Client: My target is a Fic family protein from Eubacteriales. What is its site like?

Target sequence: MTSEDVHARMTTLLDEYNAADKHDLHGLAKFHADYETIHPFQDGNGRTGRLILFKECLKNDIIPFVVNDSRKAEYYHALNTAQTKQDYSLLERFFR

Starting minibinder: SLEELAERTDRLFDRFFDLGGRLLRKMMSGERPSRREKDRVIRAADRTLNALARYYRRAAELAQ

A model of the two together, with the target as the first chain:
């Protein structure tokens, strides 16, 4: 993916996300998965994506989550399922 | 310098994860966070994102 392609995809993602005032679990899960797919930075995307998700959860009155060692494999499986199949249900379960 | 921006960005990430972690532990214990507590963490996140944006703007300028 070229840097121009990354910029365009990030602009589209942000425009779509910011069109709504409030987001639910599905909207937050989709945004997070799309951000990680675009992978806009050369490095640090994991911590940046999780920082954004944490902040957006708080703004939307949703309890954020962290990925500890015991849930790492489950998180990455959930993320991959969202990215490859557009099935966000597994990722949505992390918000509880 | 680019190095100074990177160091500042890393310090701001660390501060955010410390403040956020404390708030999350409170929420996981069943307590509802106040608006002020949430805003503090949100502002820390926004400061971090702003620093990261400055870092990448400077890196792009130097790379041509």
């Amino acid at each position: 993916m070229t840097s121009e392609d990354v910029h365009a995809r990030m602009t589209t993602l942000l425009d779509e996300y910011n069109a709504a005032d409030k987001h639910d679990l599905h909207g937050l899960a989709k945004f997070h998965a799309d951000y990680e797919t675009i992978h806009p930075f050369q490095d640090g995307n994991g911590r940046t994506g999780r920082l954004i998700l944490f902040k957006e959860c708080l703004k939307n009155d949703i309890i954020p989550f962290v990925v500890n060692d015991s849930r790492k494999a489950e998180y990455y499986h959930a993320l991959n399922t969202a990215q490859t199949k557009q099935d966000y249900s597994l990722l949505e379960r992390f918000f509880r | 310098s680019l190095e100074e921006l990177a160091e500042r960005t890393d310090r701001l990430f660390d501060r955010f994860f410390d403040l956020g972690g404390r708030l999350l532990r409170k929420m996981m214990s069943g307590e509802r966070p106040s608006r002020r507590e949430k805003d503090r963490v949100i502002r820390a996140a926004d400061r971090t994102l702003n620093a990261l944006a400055r870092y990448y703007r400077r890196a792009a300028e130097l790379a041509q």

Consultant: The binder's two helices lie across a largely hydrophobic helical surface, bordered by charged residues and loops. The structures and binding effects are all computed estimates, untested by experiment.

Client: In binder helix 1, Phe16 rests against target Leu51 and Phe54. Does Phe16 to Leu raise, lower or preserve binding?

Consultant: It lowers predicted binding sharply, leaving no reliable bound arrangement. Leucine probably cannot fill the ring's space.

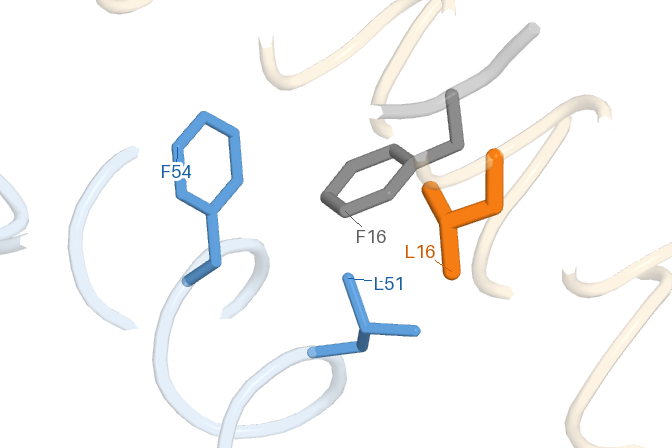
Phe16 to Leu near target Leu51 and Phe54, with the old side chain gray, the new one orange and target residues blue. These views use one predicted model apiece and draw its polar contacts as dashes; the text goes by what most predictions agree on, which may be fewer bonds.

Client: Binder Met28 only grazes target Ile63. Does binding get worse or better with Met28 to Phe?

Consultant: Worse, the predictions say. The ring meets target Arg96, but binder Met27 loses target Leu58, so the rigid bulk may disturb nearby packing.

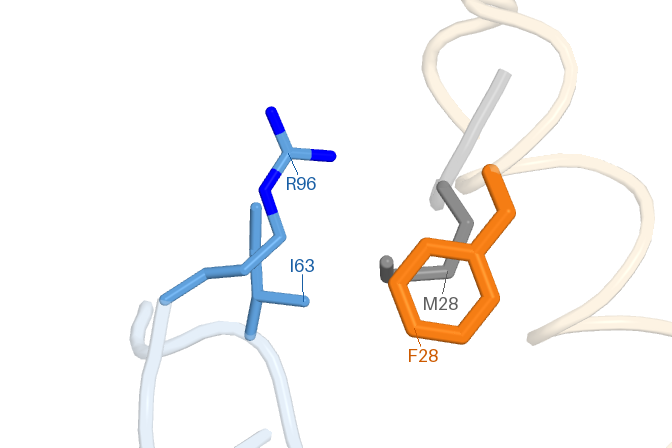
Met28 to Phe, with target Ile63 and Arg96.

Client: In binder helix 2, Lys38 touches target Leu58 and forms a salt bridge with Asp61. What does Lys38 to Ala do?

Consultant: It severely impairs modelled binding, and the mutant has no dependable placement. Alanine may be too short to secure this edge, though charge and packing are lost together.

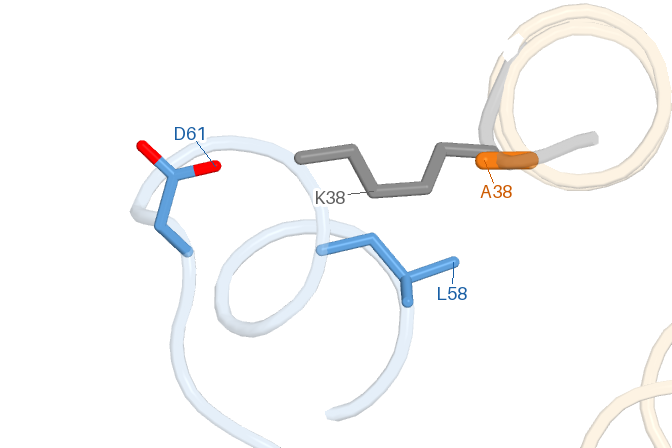
Lys38 to Ala, with target Leu58 and Asp61.

Client: Back at the light contact with target Ile63, does binder Met28 to Arg tighten or loosen binding?

Consultant: It tightens it, by the look of the model. Arginine hydrogen-bonds to the backbone of target Pro64, suggesting that a long, flexible donor suits this loop. This mutant becomes the parent, the design that further substitutions build on.

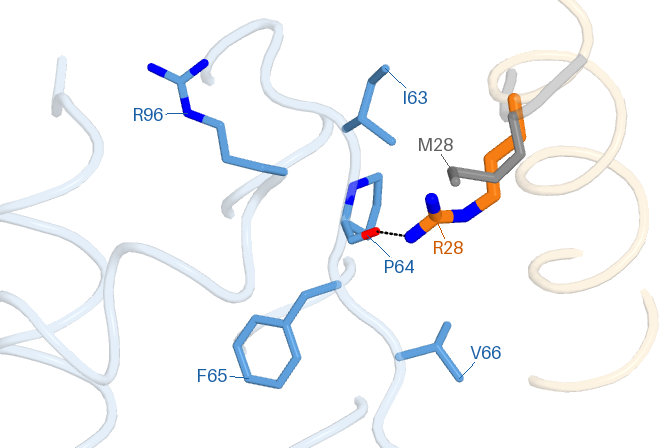
Met28 to Arg, with target Ile63, Pro64 and Arg96.

Client: Binder Leu19 has no consistent target contact. Is Leu19 to Ile expected to increase affinity?

Consultant: No real change is expected. Isoleucine doesn't engage the target either, which probably explains it. The parent keeps leucine.

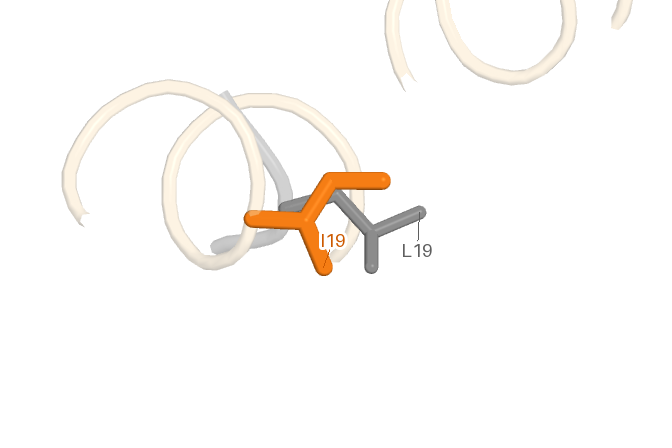
Leu19 to Ile, with no target residue close enough to show.

Client: Binder Gly20 brushes target Phe54, and binder Lys38 pairs with target Asp61. Do Gly20 to Ala and Lys38 to Val together raise, lower or preserve binding?

Consultant: They roughly preserve predicted binding, and neither is kept. Ala20 meets target Phe54, Val38 meets target Leu58, and binder Leu24 gains target Phe65. Added packing may offset the lost salt bridge, but the individual effects are unresolved.

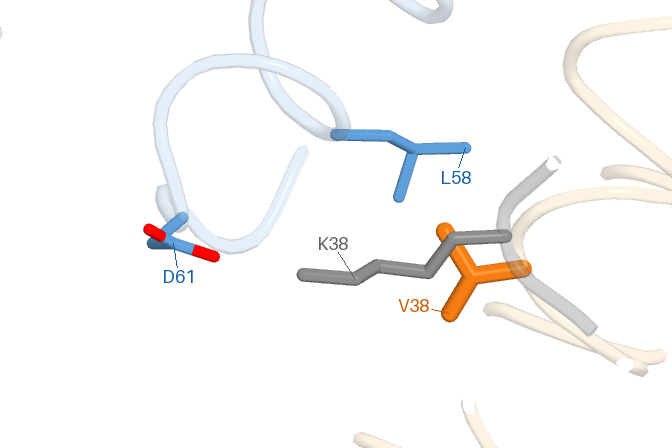
Lys38 to Val, with target Leu58 and Asp61.

Client: Is binding worse or better with binder Phe16 to Tyr, against target Leu51 and Phe54?

Consultant: Much worse, as computed. Tyrosine keeps both contacts, while binder Phe17 loses target Arg47 and binder Leu49 gains target Lys55. That hardly explains the drop; burying a hydroxyl among hydrophobic groups may be the cost.

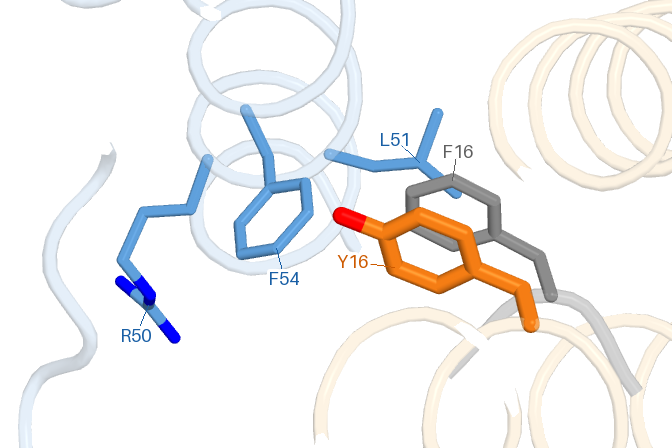
Phe16 to Tyr, with target Arg50, Leu51 and Phe54.

Client: Binder Tyr56 leans on target Phe41. Explain what Tyr56 to Leu does.

Consultant: It leaves predicted binding about unchanged. Leucine reaches the same residue, so a ring seems unnecessary here. The parent stays as it is.

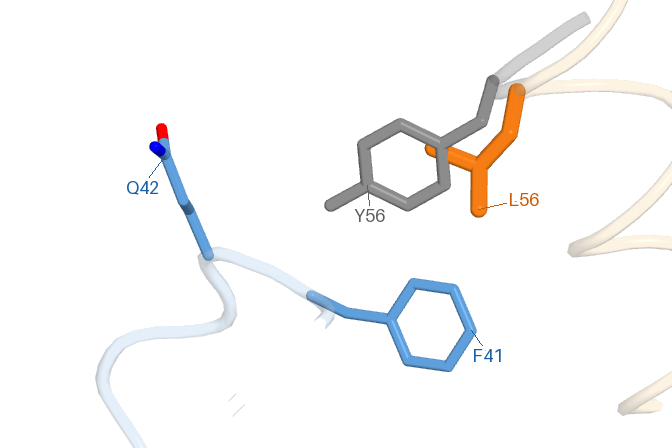
Tyr56 to Leu, with target Phe41 and Gln42.

Client: Binder Phe16 touches target Leu51 and Phe54, and binder Ile42 touches target Lys55, Leu58 and Lys59. With Phe16 to Leu plus Ile42 to Pro, is binding tightened or loosened?

Consultant: Greatly loosened in the prediction, with no credible docking. Proline may disrupt helix 2, but Phe16 to Leu alone is already damaging enough to account for this.

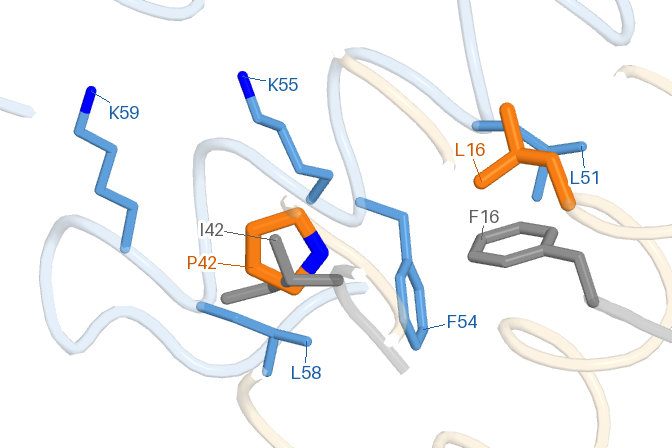
Phe16 to Leu and Ile42 to Pro, with target Leu51, Phe54, Lys55, Leu58 and Lys59.

Client: Binder Leu24 contacts target Phe54, Pro64 and Val66, while Glu31, in the binder's loop, has no lasting target contact. Should Leu24 to Ala with Glu31 to Arg increase affinity?

Consultant: Yes, an increase is expected, and this becomes the parent. Ala24 retains Phe54 and Pro64, and Arg31 stays unengaged. Binder Phe17, Arg28 and Lys38 gain packing against target Arg50, Ile63 and Leu58, respectively. A smaller residue may let its neighbours settle closer, though either substitution could contribute.

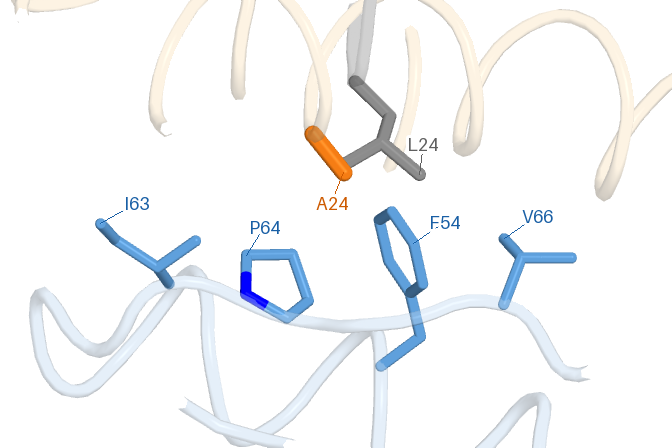
Leu24 to Ala, with target Phe54, Pro64 and Val66.

Client: Binder Leu49 touches target Leu51 and Ile52, and binder Tyr56 touches target Phe41. Do Leu49 to Ile and Tyr56 to Asn raise, lower or preserve binding?

Consultant: They more or less preserve it in the model, and are not carried forward. Ile49 keeps only Leu51, and Asn56 just skims target Gln42. This end of the interface appears forgiving.

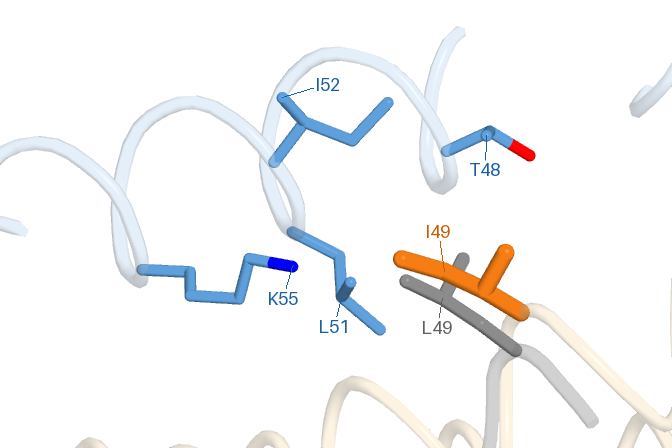
Leu49 to Ile, with target Leu51 and Ile52.

Client: Binder Arg28 now touches target Ile63 and hydrogen-bonds to the backbones of Pro64, Phe94 and Arg96. Is binding worse or better with Arg28 to Phe, plus binder Tyr56 to Ser beside target Phe41?

Consultant: Far worse, by prediction. Phe28 still meets Ile63 and Ser56 still meets Phe41, but binder Phe17 loses target Arg50 and binder Ala24 loses target Pro64. Since position 56 tolerates other substitutions, losing arginine's hydrogen bonds is the likelier cause.

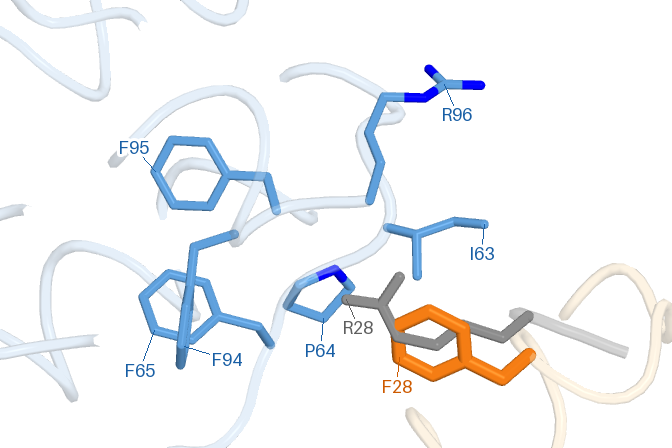
Arg28 to Phe, with target Ile63, Pro64, Phe94 and Arg96.

Client: Binder Val41 sits against target Phe54 and Leu58. What does Val41 to Gln do?

Consultant: It enhances computed binding, giving a new parent. Glutamine touches the same residues, so the contacts don't explain the gain. Its longer side chain might fit them better.

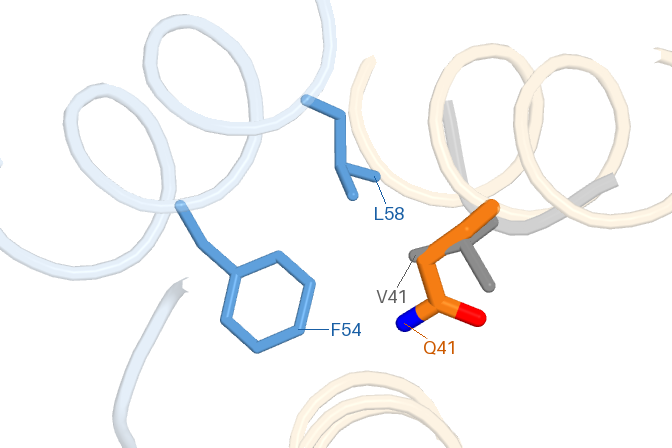
Val41 to Gln, with target Phe54 and Leu58.

Client: In this parent, Ala24 touches target Pro64. Does Ala24 to Leu tighten or loosen binding?

Consultant: It loosens it, judging by the model. Leucine adds target Val66 and binder Ile42 gains target Lys59, but binder Met27 and Arg28 both lose target Ile63. Bulk here probably holds them off the loop, so alanine stays.

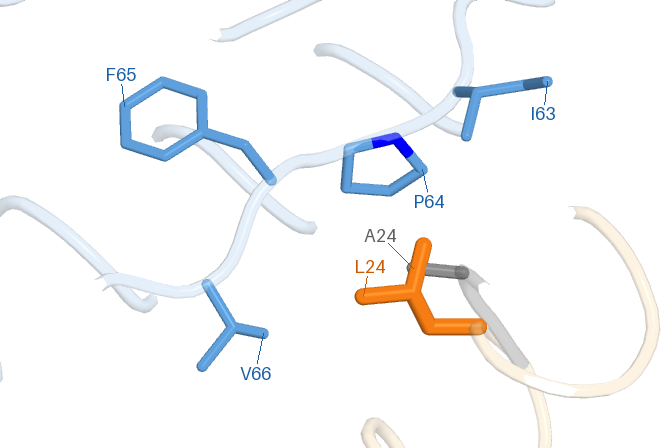
Ala24 to Leu, with target Ile63, Pro64 and Val66.

Client: Binder Phe17 lies against target Arg50, Leu51 and Val66. Is Phe17 to Ile expected to increase affinity?

Consultant: No, a large decrease is expected. Isoleucine makes no stable contact, probably lacking the ring's reach. Binder Phe13, Ala24 and Ala45 also lose contacts, although binder Ile42 and Leu49 gain some.

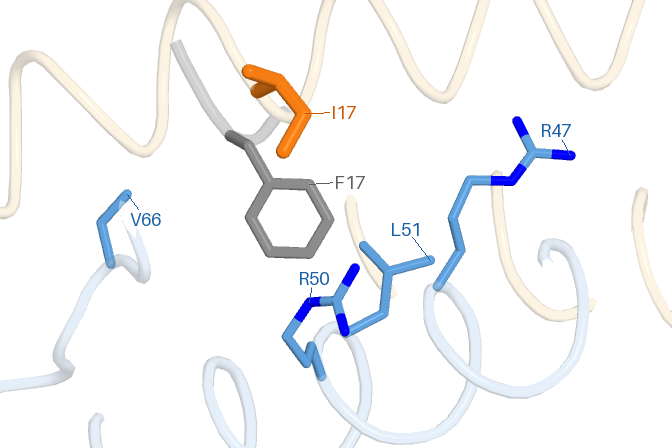
Phe17 to Ile, with target Arg50, Leu51 and Val66.

Client: Binder Arg28 touches target Ile63 and Arg96 besides making its backbone hydrogen bonds, and binder Ala45 touches target Leu51 and Lys55. Do Arg28 to Trp and Ala45 to Tyr raise, lower or preserve binding?

Consultant: They lower predicted binding. Both rings keep those packing partners, and Tyr45 adds target Ile52. However, the hydrogen bonds vanish, binder Ile42 leaves target Leu58, and binder Lys38 and Asp46 lose salt bridges to target Asp61 and Lys55. Either bulky residue could be responsible.

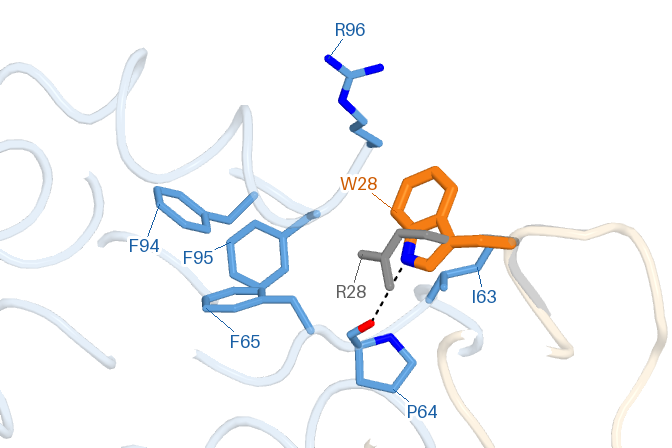
Arg28 to Trp, with target Ile63, Pro64, Phe94 and Arg96.

Client: Which design comes out best overall?

Consultant: The parent carrying Leu24 to Ala, Met28 to Arg, Glu31 to Arg and Val41 to Gln. It is predicted to bind far better than the start, with a confidently modelled interface.

Final sequence: SLEELAERTDRLFDRFFDLGGRLARKMRSGRRPSRREKDRQIRAADRTLNALARYYRRAAELAQ

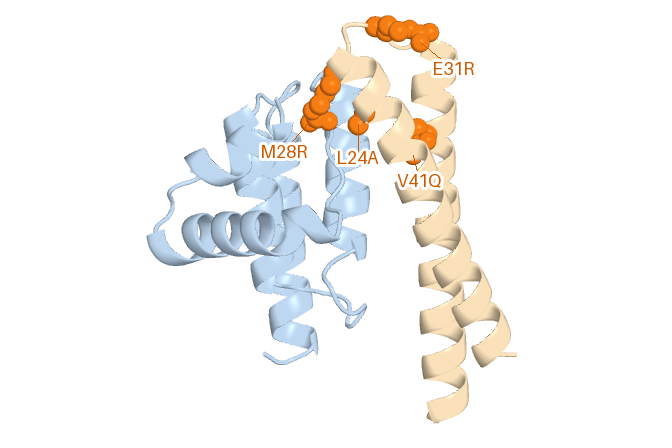
The final complex, with the target pale blue, the binder pale orange and side chains that differ from the start as orange spheres.

Client: So what does this target want from a binder?

Consultant: The predictions favor phenylalanine at binder positions 16 and 17, covering target Leu51 and its neighbours, and arginine at 28, donating hydrogen bonds to the target backbone. They also favor a small residue at 24, glutamine at 41, and a side chain at 38 that reaches target Leu58 or Asp61. Salt bridges from binder Asp10 and Asp46 to target Arg47 and Lys55 flank this core, though no mutant isolates their value.

Binder positions 19, 49 and 56 seem tolerant. The predictions disfavor leucine or tyrosine at 16, isoleucine at 17, leucine at 24, aromatic rings at 28 and alanine at 38.